The target is HycI, a hydrogenase maturation peptidase from an unclassified member of Candidatus Omnitrophota.

Target sequence: MTIPMFKDILKGKVVIVGIGNKMRGDDGFGPALVGEIEGSVKAVCIDAGNSPENYTGKIANENPDTVLLVDAVHLDLKPGEYEILKSSEIEKSGFTTHDISPRMFIEYLKNRTGADIYMLGIQPENISLGARMSPSVKKTLSEISELIAEACSA

The site is made up mainly of two helical stretches and the loops that follow them, one in the first third of the chain and one at the C-terminus. The helices present several glutamates alongside small or nonpolar residues. The binder is a nanobody (VHH) of 120 residues.

Starting design: DVQLVESGGGLVQAGGSLRLSCAASGFIVSSYGMWWGRQAPGKGREWVSGIFARSGSTAYASSVKGRFTISRDNAKNTLYLQMNNLKPEDTALYYCARHNGRGSGADDYWGQGTQVTVSS

This is the structural model for those sequences.
């Protein structure tokens, strides 16, 4: 897997949307990433929690060129490993994301913005209520925060 | 008035070290994301290193990781870049910047820069 893809995909006006539940261990990865980089990168950062559909209007009003969705997803990978999928790959895959229909959400964003839409999916280890983020996922949080800062700051 | 004034640049031989300083005024350094960038002749601007606003964690471009260290002194309202094991490829105008926190398309505040020249 090639880490340098952030520089190649995060172009123009970027919106980064963190999806997940901070109260459920690694399921808080999306919101935690957004919280870490907010105010320190040239991207609009949105903590959407469990309800990204409530933010479609806010995302569209930014007139983004790129939308990056960030979520913890069961990918049959080792904990802390991740993939970046273009929207067409998400639509064809059989995996599910947090209680949302990714096809409807992605279709709305495509129709309203014309943006390129990507998902960063990270493999969680533990999503139990009350759990802390696992060490492997926390390490990936730091690494991805650094990569996004490099891709979105100059 | 937000003002950023860089100093500490100069001519150094490959393998040498320099410490850059960025004196900030008009705002509190610890309240914002701060970063160092550089621009070599004929090239675009390159992000070098930053400190995240909320966590205070440091981040580095792959080209400088392990050689450069960003830090800040909140009492002096000053950002630093310690540059070790310098290479000719590090030759550039180095500038510090304050992230404005408004997302893509908003202008950062940045200084005039300080020149670093690394001879082989």
């Amino acid at each position: 897997m090639t880490i340098p893809m952030f520089k190649d995909i995060l172009k123009g006006k970027v919106v980064i949307v963190g999806i997940g539940n901070k109260m459920r261990g690694d399921d808080g990865f999306g919101p935690a990433l957004v919280g870490e980089i907010e105010g320190s990168v040239k991207a609009v950062c949105i903590d959407a929690g469990n309800s990204p559909e409530n933010y479609t209007g806010k995302i569209a009003n930014e007139n983004p060129d790129t939308v990056l969705l960030v979520d913890a997803v069961h990918l049959d990978l080792k904990p802390g490993e991740y993939e970046i999928l273009k929207s067409s790959e998400i639509e064809k895959s059989g995996f599910t994301t947090h209680d949302i229909s990714p096809r409807m959400f992605i279709e709305y964003l495509k129709n309203r913005t014309g943006a390129d839409i990507y998902m960063l999916g990270i493999q969680p280890e533990n999503i139990s209520l009350g759990a802390r983020m696992s060490p492997s996922v926390k390490k990936t949080l730091s690494e991805i925060s650094e990569l996004i800062a490099e891709a979105c700051s100059a | 008035d937000v003002q950023l004034v860089e100093s500490g640049g100069g001519l150094v031989q490959a393998g040498g070290s320099l410490r850059l300083s960025c004196a900030a005024s008009g705002f509190i350094v610890s309240s914002y994301g701060m970063w160092w960038g550089r621009q070599a002749p004929g090239k675009g601007r390159e992000w070098v290193s930053g400190i995240f606003a909320r966590s205070g964690s440091t981040a580095y471009a792959s080209s400088v990781k392990g050689r450069f260290t960003i830090s800040r002194d909140n009492a002096k309202n000053t950002l630093y870049l310690q540059m070790n094991n310098l290479k000719p490829e590090d030759t550039a105008l180095y500038y510090c910047a304050r992230h404005n926190g408004r997302g893509s398309g908003a202008d950062d505040y940045w200084g005039q820069g300080t020149q670093v020249t690394v001879s082989s």

Residues are numbered sequentially along each chain, with no antibody numbering scheme. Nothing here is measured in a lab: the structures are predictions, and each effect is judged from the computed interface.

In the starting design, the binder's CDR2 lies across both helices, meeting target Glu36 and Ile37 on one and Ser145, Glu146 and Ala149 on the other. CDR3 meets the target loop from Gly39 to Val41, while framework residues sit against the C-terminal stretch. This design is the current lead at the outset, and each variant is made from the lead of the moment and compared with it.

The predicted affinity of the Ser55 to Asp variant comes out behind that of the current lead. Ser55, in CDR2, hydrogen bonds to target Glu36, whereas with Asp the binder has no reliable placement on the target. A serine hydroxyl can donate a hydrogen bond to a carboxylate. Aspartate normally cannot, and it brings a negative charge of its own, so a lost bond plus repulsion is a likely explanation. Ser55 stays.

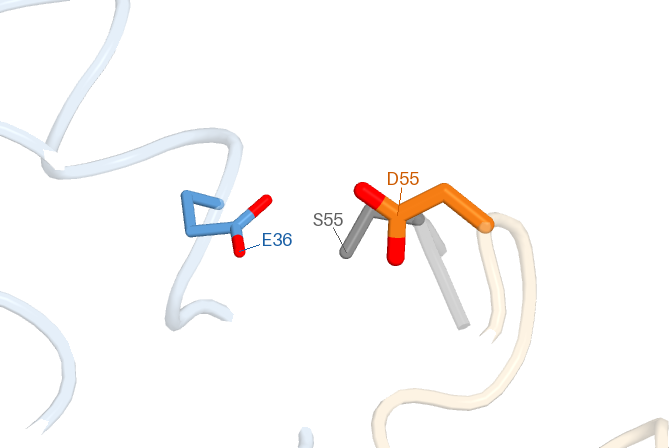
Ser55 to Asp laid onto the earlier pose, with the old side chain in gray, the new one in orange and target Glu36 in blue. Dashes in these pictures mark polar contacts in a single prediction; the discussion ignores those that don't recur across predictions.

When Ser104 to Gly is applied in CDR3, contact with the target is predicted to strengthen. The serine has no consistent partner, while the glycine lightly brushes target Lys42, Ala43 and Val44, where a loop runs into a strand. Having no side chain, glycine may let CDR3 approach more closely or bend more easily, although such faint contacts are thin evidence. Gly104 is carried forward into the current lead.

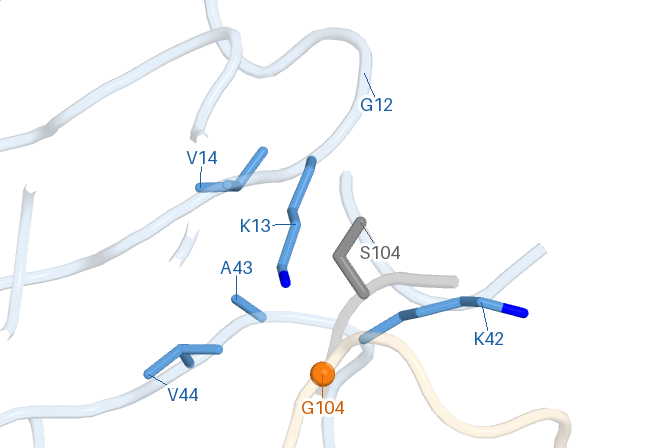
Ser104 to Gly, with target Gly12 through Val14 and Lys42 through Val44.

Phe52 to Arg, within CDR2, strongly disfavors modelled binding to the target. The phenyl ring rests against target Glu36, Ile37, Ser40, Ser145 and Ala149, bridging both halves of the site. With Arg, the prediction no longer settles on a dependable complex. A flexible, charged side chain is probably a poor substitute for a flat ring against Ile37 and Ala149, even with glutamates nearby. The edit is dropped.

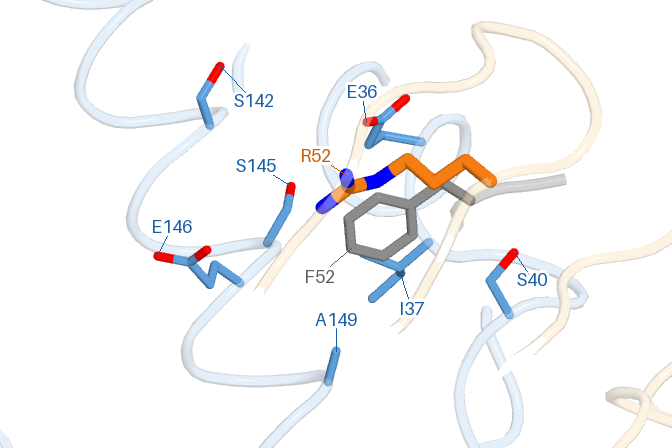
Phe52 to Arg laid onto the earlier pose, among target Glu36, Ile37, Ser40, Ser145 and Ala149.

Under His99 to Tyr in CDR3, the interface is expected to become neither stronger nor weaker. Both rings lie against target Gly39, Ser40 and Val41. In the current lead, histidine also hydrogen bonds to the backbone of Ser40, a bond that tyrosine lacks. This suggests that covering the loop with a ring matters more than that particular bond. With no gain from the edit, His99 stays.

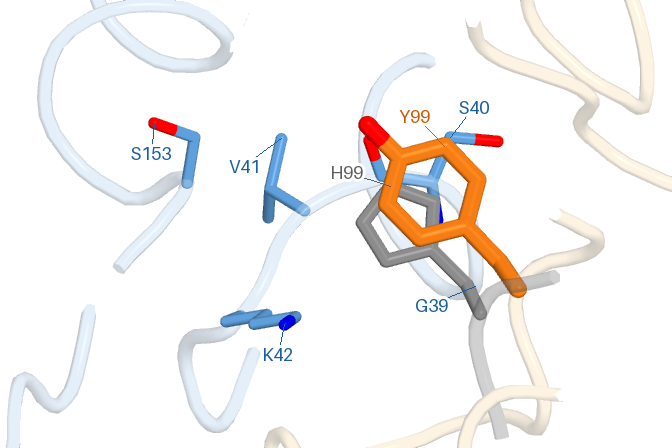
His99 to Tyr, with target Gly39 through Lys42 and Ser153.

The next edit is Ser57 to Val in CDR2, and the binder's predicted hold on the target is far looser. Ser57 only grazes target Glu36, yet the Val variant cannot be placed with confidence. A branched, nonpolar group may be hard to accommodate beside a carboxylate, where a small hydroxyl is comfortable. The current lead keeps Ser57.

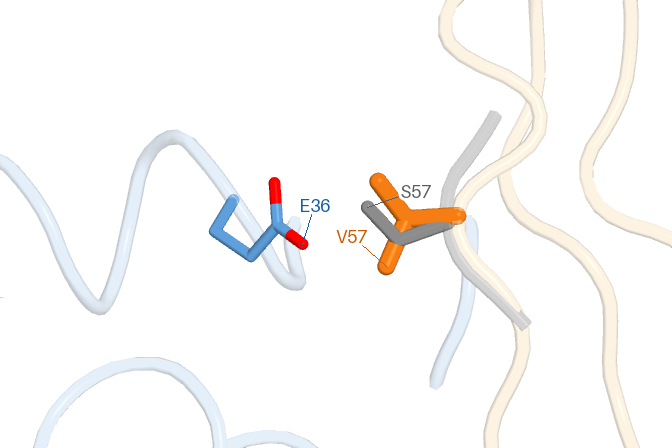
Ser57 to Val laid onto the earlier pose, beside target Glu36.

Set against the current lead, the Asp108 to Ser variant comes out about even in computed affinity. This CDR3 position sits at the edge of the interface, where Asp skims target Ser153 and Ser skims Ala154 instead. Elsewhere, binder Ala61 loses its packing against target Glu150. Neither shift appears to count for much overall, and Asp108 is retained.

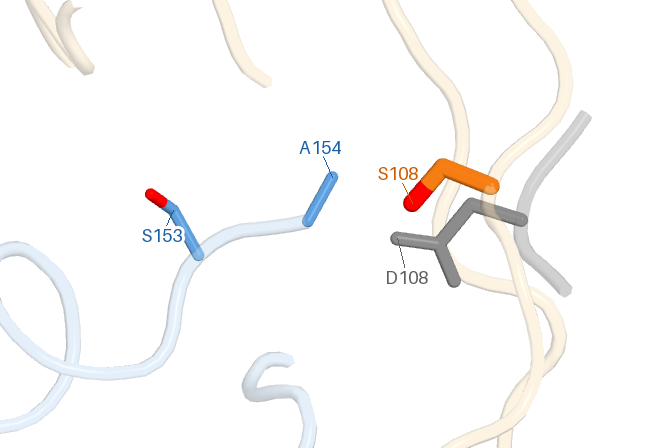
Asp108 to Ser, with target Ser153 and Ala154.

When Ala53 to Lys is applied in CDR2, modelled contact with the target strengthens. Both residues hydrogen bond to target Ser40 through their own backbone, so the direct contacts do not explain the gain. One possibility is a longer-range attraction between the lysine's positive charge and this acidic surface, which includes nearby target Glu38, but no salt bridge appears. Lys53 joins Gly104 in the current lead.

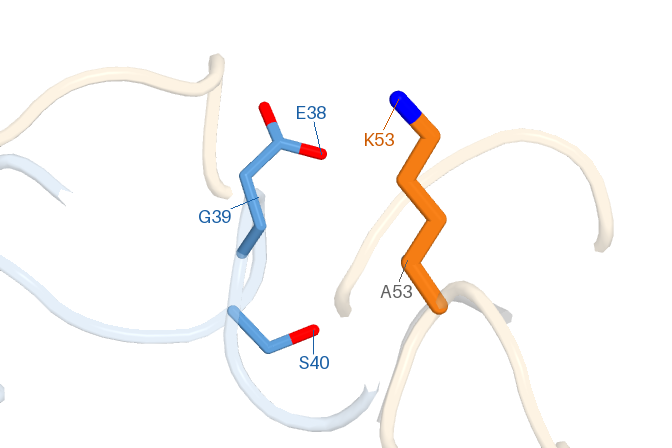
Ala53 to Lys, with target Glu38, Gly39 and Ser40.

Ser55 to Tyr, in CDR2, is predicted to disfavor binding. The serine's hydrogen bond to target Glu36 gives way to a ring leaning on that residue, and binder Ser57 picks up a hydrogen bond to Glu36. The rearrangement apparently does not make up the difference. Together with the Asp variant, this points to a preference for a small, neutral hydrogen bond donor at position 55. The edit is not kept.

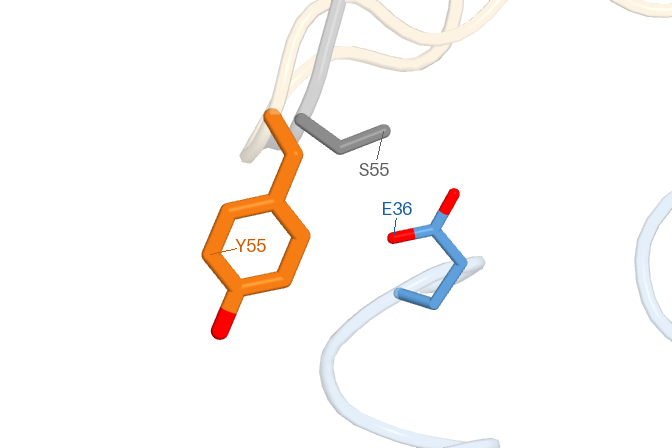
Ser55 to Tyr, beside target Glu36.

Under Arg54 to Gln in CDR2, the computed interface becomes much weaker. Arg54 makes only glancing contact with target Gly35 and Glu36, and the Gln variant has no trustworthy bound arrangement. Glutamine is still long and polar but carries no charge, so the arginine may be contributing through attraction to target Glu36 and Glu38 more than through packing. Arg54 stays.

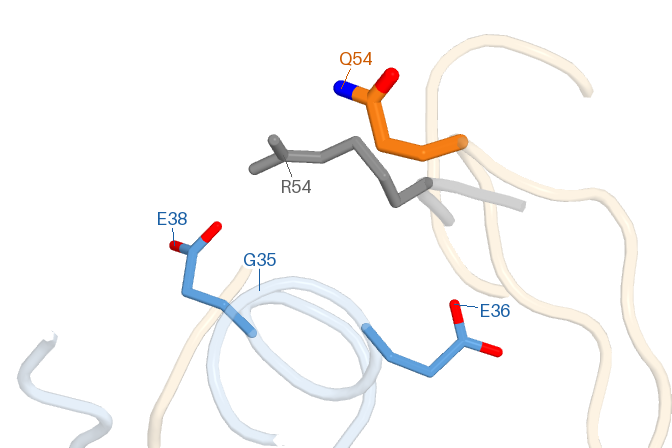
Arg54 to Gln laid onto the earlier pose, with target Gly35, Glu36 and Glu38.

With Gly104 to Trp in CDR3, the binder's expected hold on the target is much looser. In the current lead, Gly104 just reaches target Lys42; with Trp, the position of the binder becomes uncertain. Glycine now ranks above both serine and tryptophan here, which fits a loop that needs either very little bulk or the backbone freedom of glycine. Gly104 remains.

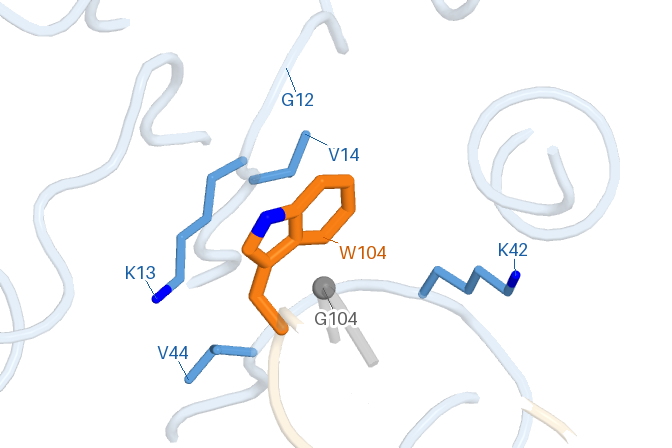
Gly104 to Trp, with target Gly12 through Val14, Lys42 and Val44.

The predicted affinity of the Gly33 to Thr variant falls far behind that of the current lead. Gly33, in CDR1, sits in light contact with target Gly39 and Ser40, and the Thr variant yields no convincing complex. Binder Lys53 and His99 engage this same target loop, so an added side chain could crowd it away from them. The edit is dropped.

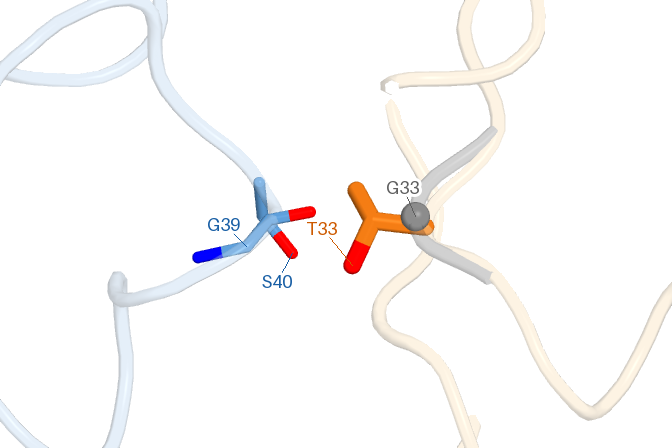
Gly33 to Thr laid onto the earlier pose, with target Gly39 and Ser40.

When Ala59 to Asn is applied in CDR2, contact with the target is predicted to weaken sharply. The alanine's methyl group tucks against target Glu146, while Asn leaves the binder without a reliable placement. Glu146 also takes a hydrogen bond from the backbone of binder Tyr60 and forms a salt bridge with binder Lys65. A larger, polar amide plausibly disturbs that close arrangement. Ala59 stays.

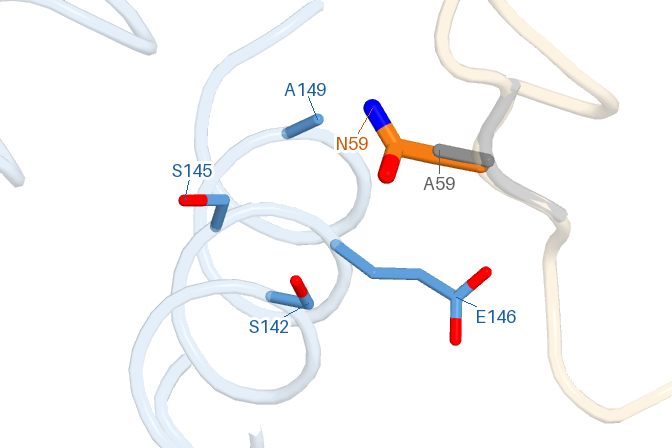
Ala59 to Asn laid onto the earlier pose, with target Ser142, Ser145, Glu146 and Ala149.

Lys53 to Asn, within CDR2, heavily disfavors computed binding. The backbone hydrogen bond to target Ser40 survives, and binder Arg54 even gains packing against target Gly35, so the contacts do not account for the drop. Ala, Lys and Asn all make the same bond, which suggests that the difference lies in side-chain charge or in how each residue shapes the loop. The current lead keeps Lys53.

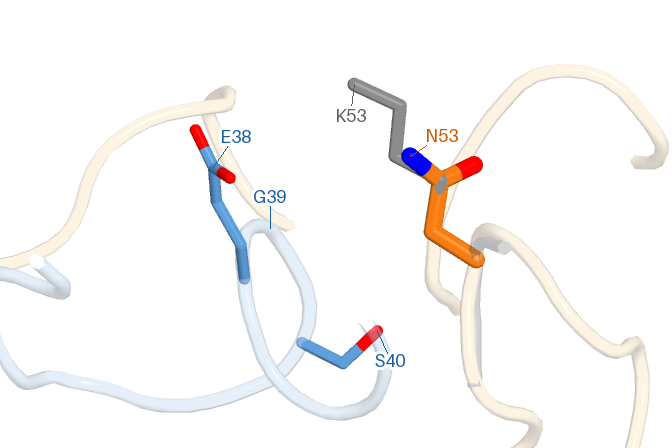
Lys53 to Asn, with target Glu38, Gly39 and Ser40.

Under Gly33 to Ile in CDR1, the interface is predicted to become far weaker. Glycine's light touch on target Gly39 and Ser40 gives way to a complex too uncertain to read. Isoleucine is nonpolar where threonine is polar, but both branch close to the backbone, so shape or size looks a likelier cause than polarity. Gly33 is retained.

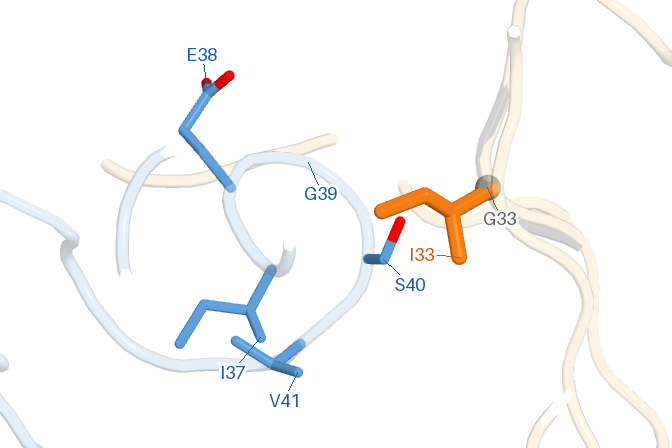
Gly33 to Ile laid onto the earlier pose, with target Ile37 through Val41.

The edit is now Thr58 to Tyr in CDR2, and the modelled hold on the target is far looser. Thr58 has only marginal contact with target Glu146, and the Tyr variant cannot be positioned with any assurance. So slight a contact does not explain the loss. The effect may be indirect, with the large ring altering the stretch of binder that presents Ala59 and Tyr60. Thr58 stays.

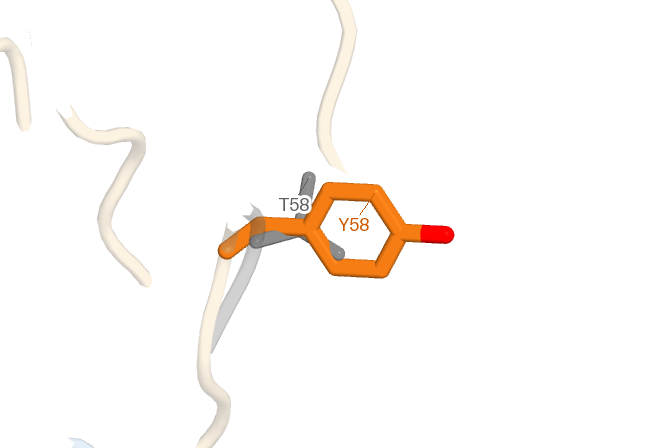
Thr58 to Tyr laid onto the earlier pose, with no target residue close enough to be drawn.

Against the current lead, the Phe52 to Tyr variant comes out far behind in predicted affinity. Phe52 nestles among target Glu36, Ile37, Ser40, Ser145 and Ala149, and a single added hydroxyl leaves no dependable complex. That hydroxyl may lack room, or may be buried without a partner. Both Tyr and Arg add length and polarity, so the two results suggest a snug spot suited to a plain nonpolar ring. Phe52 remains.

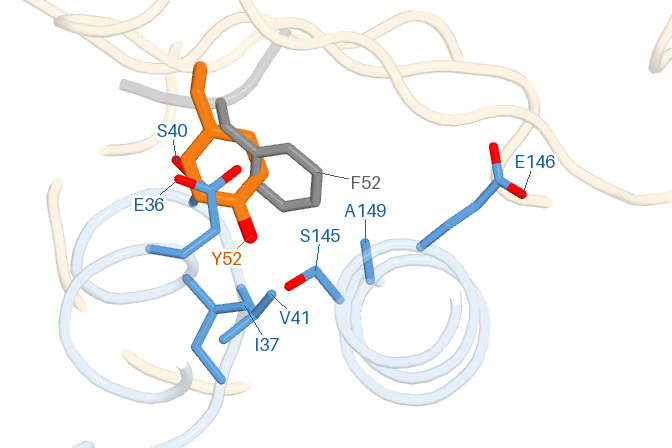
Phe52 to Tyr laid onto the earlier pose, among target Glu36, Ile37, Ser40, Val41, Ser145 and Ala149.

When Gly33 to Ala is applied in CDR1, contact with the target is expected to weaken greatly. Where glycine skims target Gly39 and Ser40, even a methyl group leaves the binder's placement unresolved. Alanine is unbranched, so branching alone cannot explain the results at this position. More likely there is no room for a side chain, or the backbone needs a shape that glycine adopts most easily. The edit is dropped.

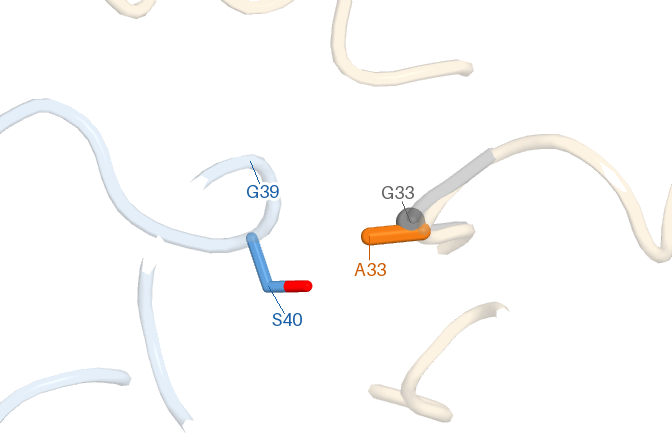
Gly33 to Ala laid onto the earlier pose, with target Gly39 and Ser40.

Arg102 to Lys, within CDR3, favors predicted binding to the target. Arg102 forms a salt bridge with target Glu62, away from the main site, whereas Lys102 has no consistent partner. Meanwhile, binder Arg54 gains packing against target Gly35. Releasing an outlying contact may let the binder settle better onto the main site, though the contacts alone do not establish this. Lys102 is carried forward.

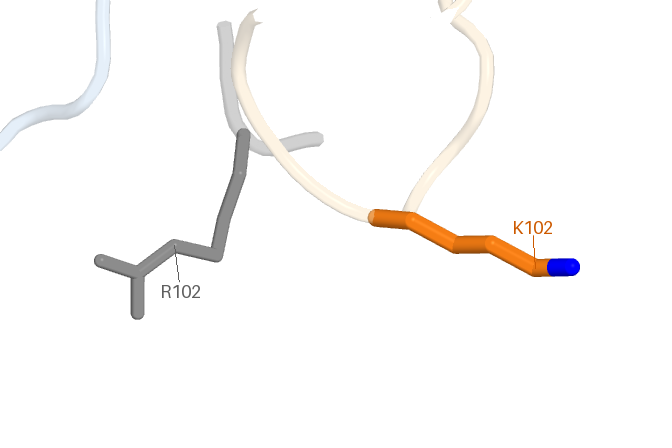
Arg102 to Lys, with the old binder laid onto the new pose and no target residue close enough to be drawn.

The best design of the series carries Ala53 to Lys, Arg102 to Lys and Ser104 to Gly. It ranks far above the starting design in predicted binding, and its interface is modelled with confidence.

Final design: DVQLVESGGGLVQAGGSLRLSCAASGFIVSSYGMWWGRQAPGKGREWVSGIFKRSGSTAYASSVKGRFTISRDNAKNTLYLQMNNLKPEDTALYYCARHNGKGGGADDYWGQGTQVTVSS

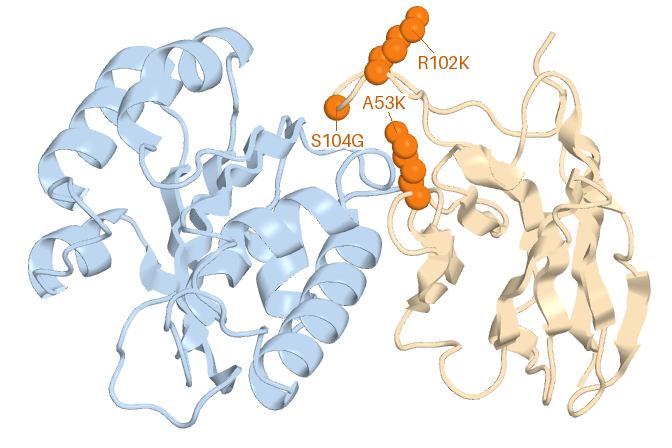
The whole final complex, with the target in pale blue, the binder in pale orange and the side chains that differ from the start as orange spheres.

Against this target, the predictions favor a binder centered on CDR2. Phe52 supplies a nonpolar ring spanning the two helices, Ser55 a small hydrogen bond donor for target Glu36, and Ala59 a compact surface against target Glu146. Positive side chains are preferred at binder positions 53 and 54, plausibly because the surface is acidic. Against target Gly39 through Val41, either His or Tyr serves at binder position 99, and Lys is favored over Arg at 102.

The final model also draws on binder positions that are never varied, so their individual worth is untested. Trp35, Trp47 and Ala61 cover the target's C-terminal stretch, and the backbones of Tyr60 and Ser62 hydrogen bond to target Glu146 and Glu150, respectively. Binder Lys65 forms a salt bridge with target Glu146, and binder Asp107 forms another with target Lys42.

The predictions argue against a longer or polar group at binder position 52, an acid or a large ring at 55, and added bulk from 57 through 59. They favor glycine over every side chain tried at 33 and 104. Light contact is a poor guide to which positions are free to change: Asp108 tolerates its edit, but Gly33, Arg54, Ser57, Thr58 and Gly104 touch the target just as faintly when edited, and each has a replacement with a large predicted cost.